Biochemist: How does a binder grip a patch made largely of alanine, valine and proline, with little to bury and charged residues alongside? That is the problem on this DUF4286 family protein from Actinomycetes.

Target: MMVYSVRSEFSDPQTRQRYLDWLTGGHAQALITQGGALRAEVALLDDGCVETRYLFASREAFAAYEAGPAVALRADSVAKFPPSADIRTTRSTGDLAGLYDS

Starting minibinder: MKLSKEEKKELLEAAIFASGNLKRAKAGKASEKRKKEAEELLNQVQDAIKEKFSEEEYSKIYKRIIKKGVSLKEALEQYKKLAGEILEELQ

Structural biologist: All the structures and binding effects we discuss are predictions, and none is measured. Each variant is compared with the baseline, the best design so far.

Biochemist: What does F17Y do in the binder's first helix?

Structural biologist: Predicted affinity increases, making this the baseline. Both rings lie against target Val71, Ala72 and Ala75, so the contacts don't explain the hydroxyl's benefit.

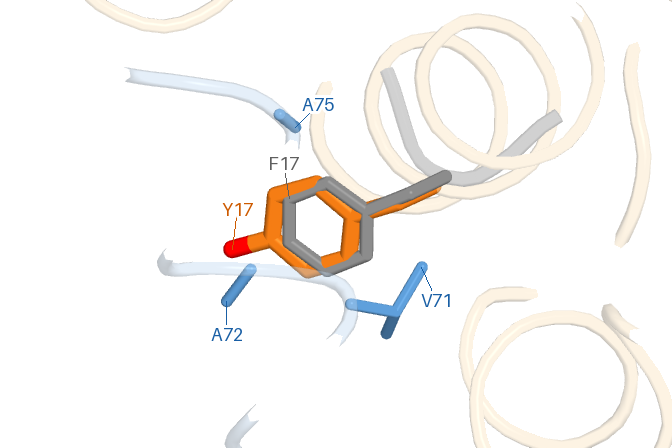
F17Y beside target Val71, Ala72 and Ala75, with the old side chain gray, the new orange and the target blue. In every panel, a dashed line is a polar contact in that particular model; the description keeps to bonds found in a majority of the models.

Biochemist: And L41M, in helix 2?

Structural biologist: Predicted binding is essentially unchanged, so leucine stays. It grazes target Ala75, Asp76 and Ala79; flexible methionine settles against the first two without evident benefit.

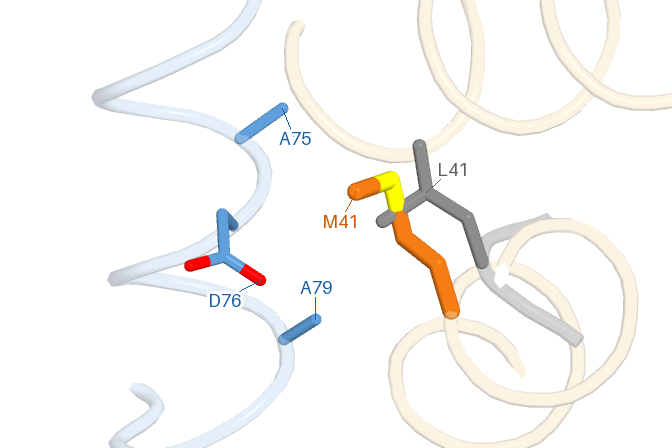
L41M beside target Ala75, Asp76 and Ala79.

Biochemist: What about Y79M, in helix 4?

Structural biologist: Predicted affinity decreases sharply. Methionine still meets target Val71 but lacks tyrosine's hydrogen bond to the target's Glu66 backbone. Salt bridges from binder Glu7 and Lys80 to target Arg88 and Glu66, respectively, also disappear.

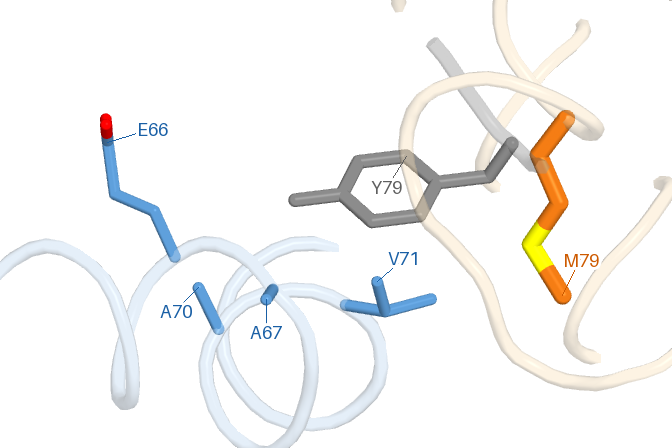
Y79M beside target Glu66 and Val71.

Biochemist: How does A14D fare in helix 1?

Structural biologist: It is a far poorer predicted binder, with no reliable placement. Alanine nestles against target Ala75 and Val78, where burying a charge is probably costly.

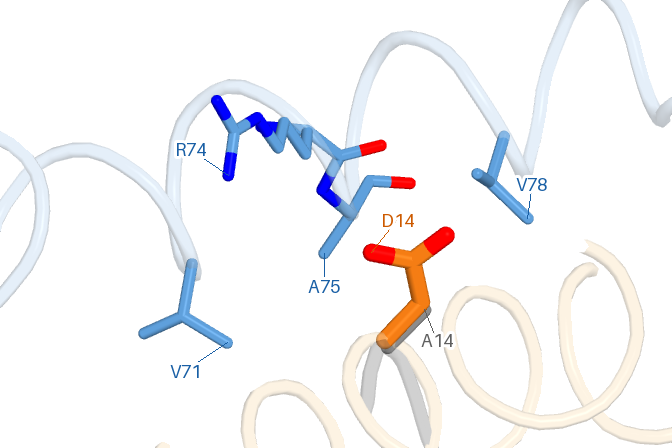
A14D overlaid on the earlier pose, beside target Ala75 and Val78.

Biochemist: Suppose helix 4 takes L76I and Y79K?

Structural biologist: Predicted binding is greatly reduced. Binder residue 76 skims the target either way. Lys79 still contacts target Val71, but both the hydrogen bond and binder Lys80's salt bridge to target Glu66 are lost.

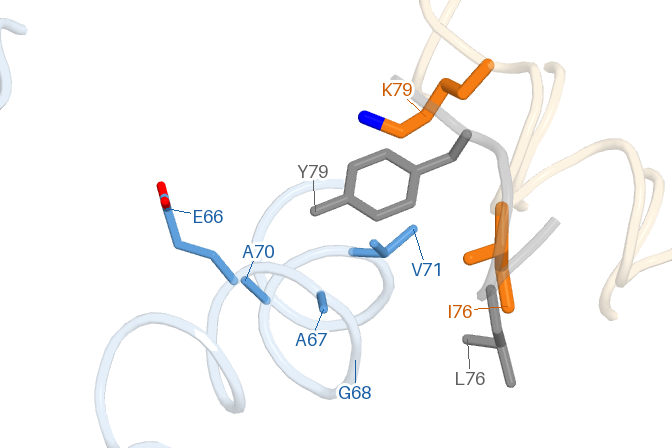
L76I and Y79K beside target Glu66, Ala67 and Val71.

Biochemist: And E7Q, in helix 1, with Y79A?

Structural biologist: Predicted binding is about the same, and the baseline stands. Binder Gln7 keeps target Pro83 but loses Arg88, while binder Ala79 makes no lasting contact. The binder's Leu76 now meets target Val71, perhaps compensating.

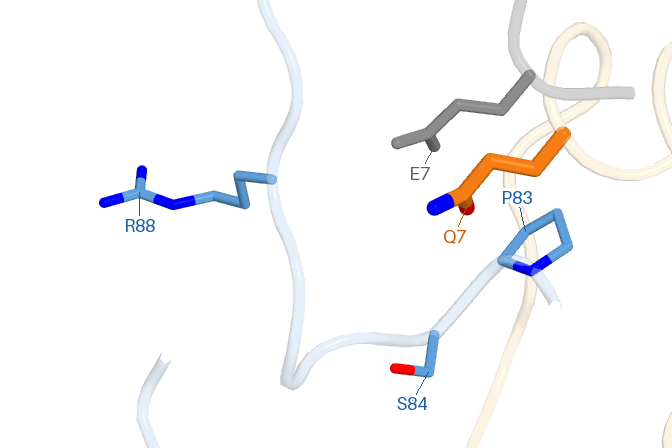
E7Q beside target Pro83 and Arg88.

Biochemist: What of L3P, E10D and L41F together?

Structural biologist: Predicted affinity decreases steeply, leaving no dependable pose. In the baseline, the binder's loop residue Leu3 touches target Pro83, and its Glu10 pairs with target Arg91. A stiffer loop, shorter acid or bulkier residue 41 could each be responsible.

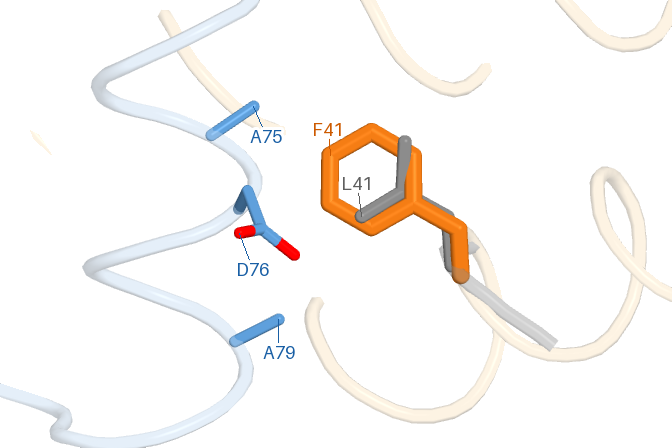
L41F overlaid on the earlier pose, beside target Ala75, Asp76 and Ala79.

Biochemist: And A25I, in helix 1, with Y79K?

Structural biologist: This pair is expected to reduce affinity greatly. Neither residue at 25 holds the target, and Lys79 retains target Val71. However, the binder shifts, losing its links to target Glu66, its bridge to Arg91 and a contact with Ala79.

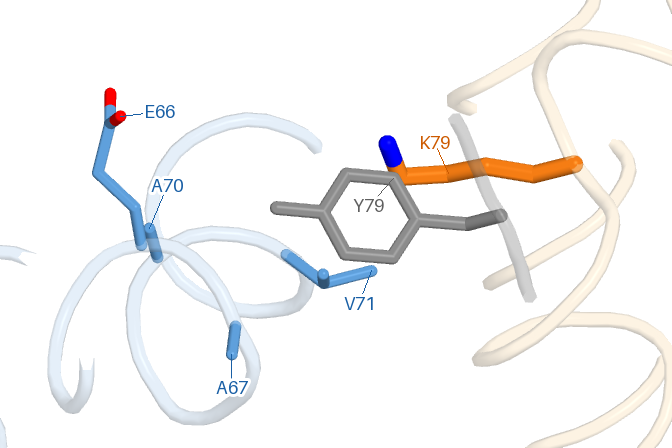
Y79K beside target Glu66 and Val71.

Biochemist: What about S4T, in the opening loop, with E7D?

Structural biologist: Predicted binding is improved, and both mutations carry forward. Binder residue 4 makes no stable contact either way, and the shorter Asp7 keeps target Pro83 but loses the Arg88 bridge. The contacts leave this gain unexplained.

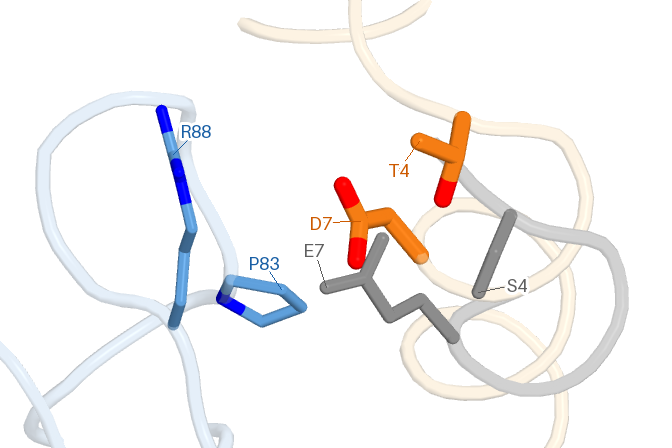
S4T and E7D with target Pro83 and Arg88.

Biochemist: How does L41K compare?

Structural biologist: It is a much poorer predicted binder. Lysine replaces leucine's glancing contacts with a salt bridge to target Asp76, which may not repay the cost of stripping water from the charges.

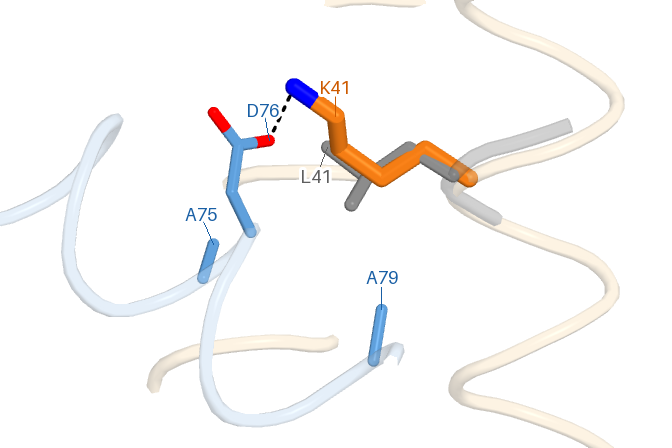
L41K beside target Ala75, Asp76 and Ala79.

Biochemist: And Y79A alone?

Structural biologist: Predicted affinity decreases. In this baseline tyrosine rests on target Val71 without the hydrogen bond, and alanine loses that packing. Unlike in the earlier pairing, binder Leu76 gains no contact, which may explain the difference.

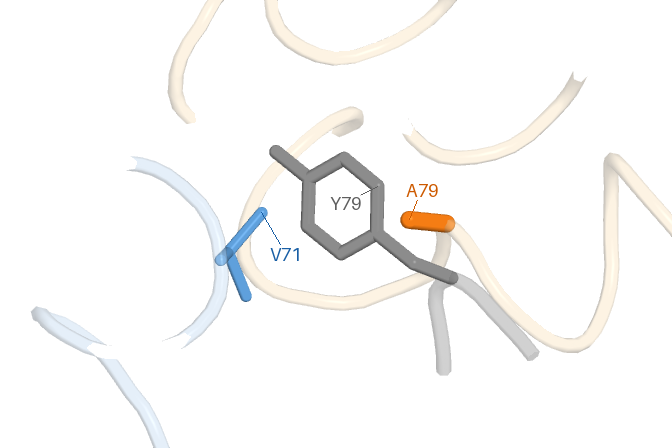
Y79A beside target Val71.

Biochemist: What happens with L3F, E13K and A14L?

Structural biologist: Predicted binding is severely reduced, and the placement becomes uncertain. Beforehand, binder Leu3 only brushes the target and Glu13 has no firm contact. Leucine at 14 may crowd target Ala75 and Val78, though that mutation isn't isolated.

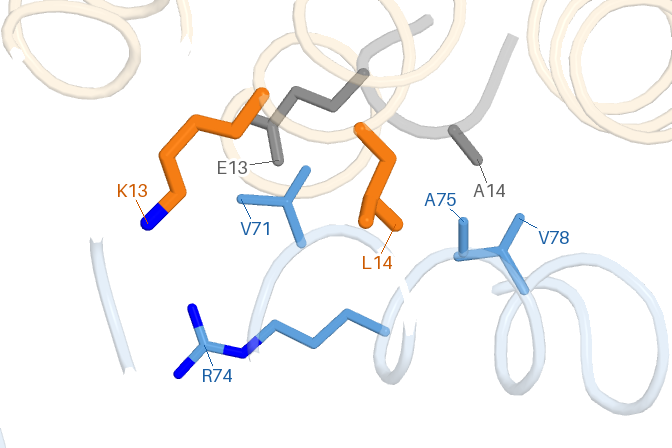
A14L and E13K with target Ala75 and Val78.

Biochemist: And M1S, D7E and Q46L?

Structural biologist: This variant is a better predicted binder and becomes the baseline. Binder Glu7 regains its bridge to target Arg88, which also hydrogen-bonds to the binder's Lys2 backbone, and binder Leu76 meets target Gly68. Serine touches target Ala85 less than methionine does, while binder residue 46, in helix 2, stays out of contact. No single mutation can take the credit.

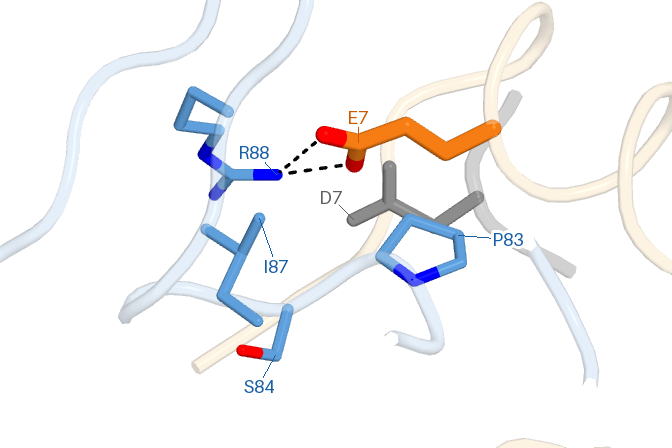
D7E beside target Pro83 and Arg88.

Biochemist: What do L3D and Q44H do?

Structural biologist: They are expected to reduce affinity substantially. Histidine preserves helix 2's contact with target Ala79, but aspartate gives up leucine's packing against target Ser84. Both links to target Arg88 vanish, suggesting a disturbed binder loop.

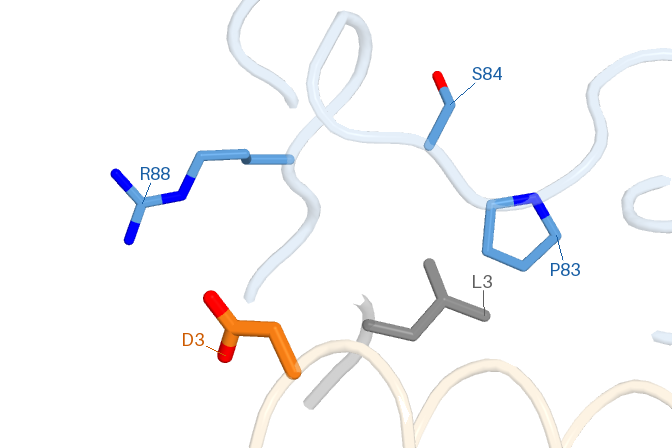
L3D beside target Ser84 and Arg88.

Biochemist: And E7L?

Structural biologist: Predicted affinity decreases markedly. Leucine lies against target Pro83 and Ser84, but both Arg88 links go, as do contacts with target Val78 and Gly68. The glutamine and aspartate variants tolerate losing the bridge, so polarity here may matter more than the ion pair.

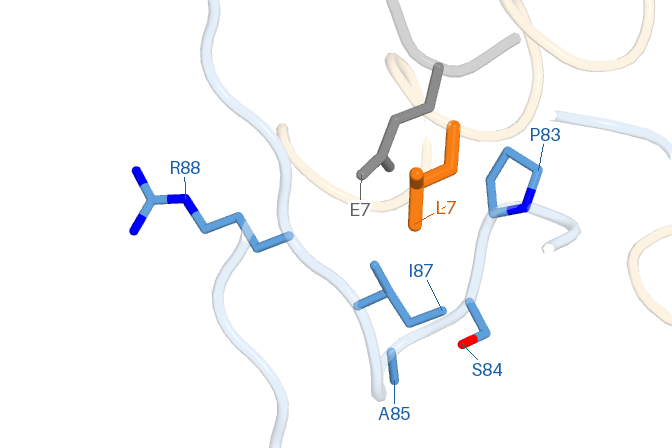
E7L beside target Pro83, Ser84 and Arg88.

Biochemist: How about K2R with E10Q?

Structural biologist: Predicted binding is roughly unchanged, so neither is kept. Arginine preserves the hydrogen bond to target Arg88, as suits a backbone interaction. Glutamine only grazes target Val78 and Arg91, suggesting that glutamate's salt bridge is dispensable here.

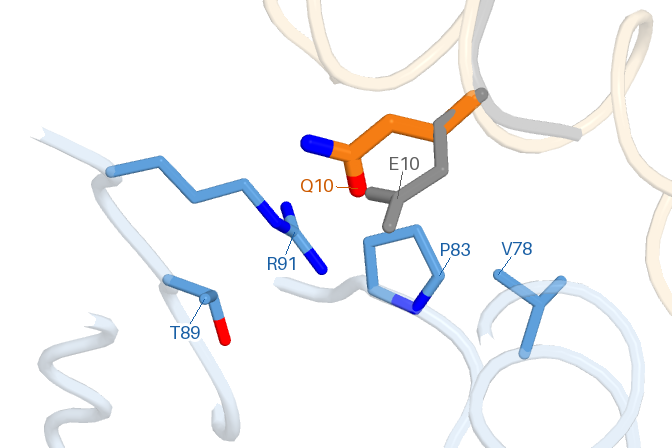
E10Q beside target Val78 and Arg91.

Biochemist: And L11Y, in helix 1?

Structural biologist: It is expected to enhance affinity and joins the baseline. Leucine contacts only target Pro83, whereas tyrosine spans Val78, Pro82 and Pro83 and hydrogen-bonds to the Pro83 backbone. Aromatic rings sit well against prolines, which plausibly helps.

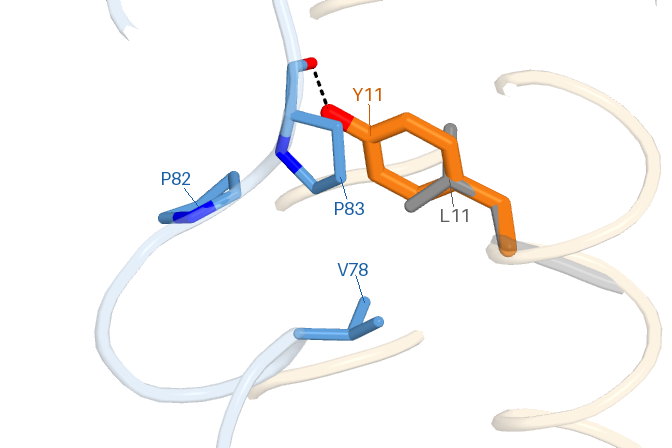
L11Y beside target Val78, Pro82 and Pro83.

Biochemist: What about L3G, Y17F and L76V?

Structural biologist: Predicted binding is greatly reduced, with no trustworthy pose. The mutations trim side chains that meet target Ser84, the Val71 patch and Gly68, respectively. Phenylalanine's earlier showing suggests that the reversal contributes, but the effects can't be separated.

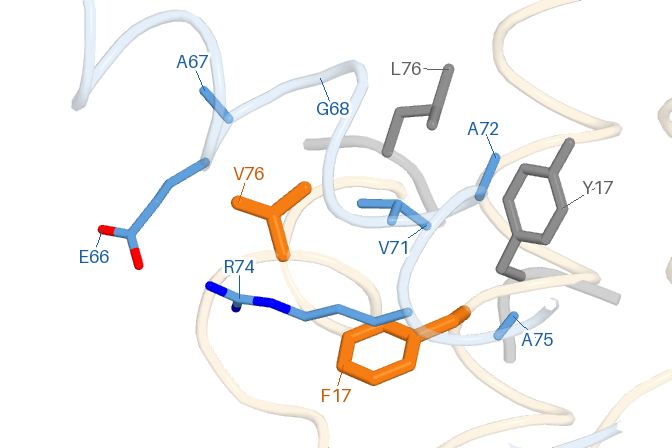
Y17F and L76V beside target Gly68, Val71 and Ala75.

Biochemist: Which design comes out best overall?

Structural biologist: The one carrying M1S, S4T, L11Y, F17Y and Q46L, a far better predicted binder than the start, with a confidently modelled interface.

Final sequence: SKLTKEEKKEYLEAAIYASGNLKRAKAGKASEKRKKEAEELLNQVLDAIKEKFSEEEYSKIYKRIIKKGVSLKEALEQYKKLAGEILEELQ

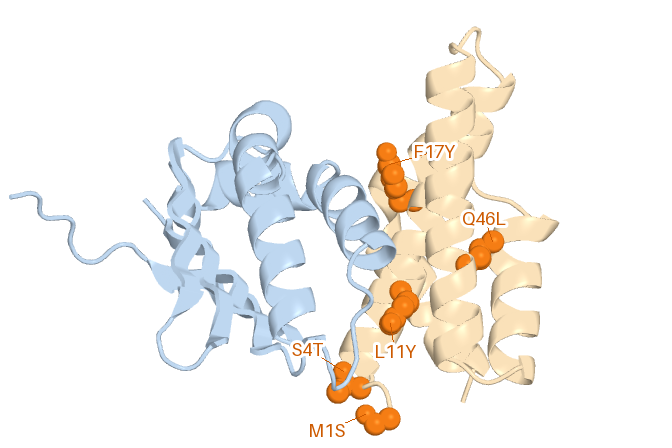
The final complex, with the target pale blue, the binder pale orange and side chains that differ from the start as orange spheres.

Biochemist: So what does this target want from a binder?

Structural biologist: The predictions favor tyrosines spread over its small nonpolar side chains: binder Tyr11 on target Val78, Pro82 and Pro83, binder Tyr17 on target Val71, Ala72 and Ala75, and binder Tyr79 on target Val71. Those at 11 and 79 also hydrogen-bond to the target's backbone. Around them, the favored binder keeps a small alanine at 14, an uncharged leucine or methionine at 41, and probably leucine at 3. It has a polar residue at 7, near target Arg88, and lysine at 80 facing target Glu66, although that lysine is never varied.

The predictions argue against aspartate and probably bulk at 14, leucine at 7, methionine and probably lysine at 79, and lysine at 41, even though it adds a salt bridge.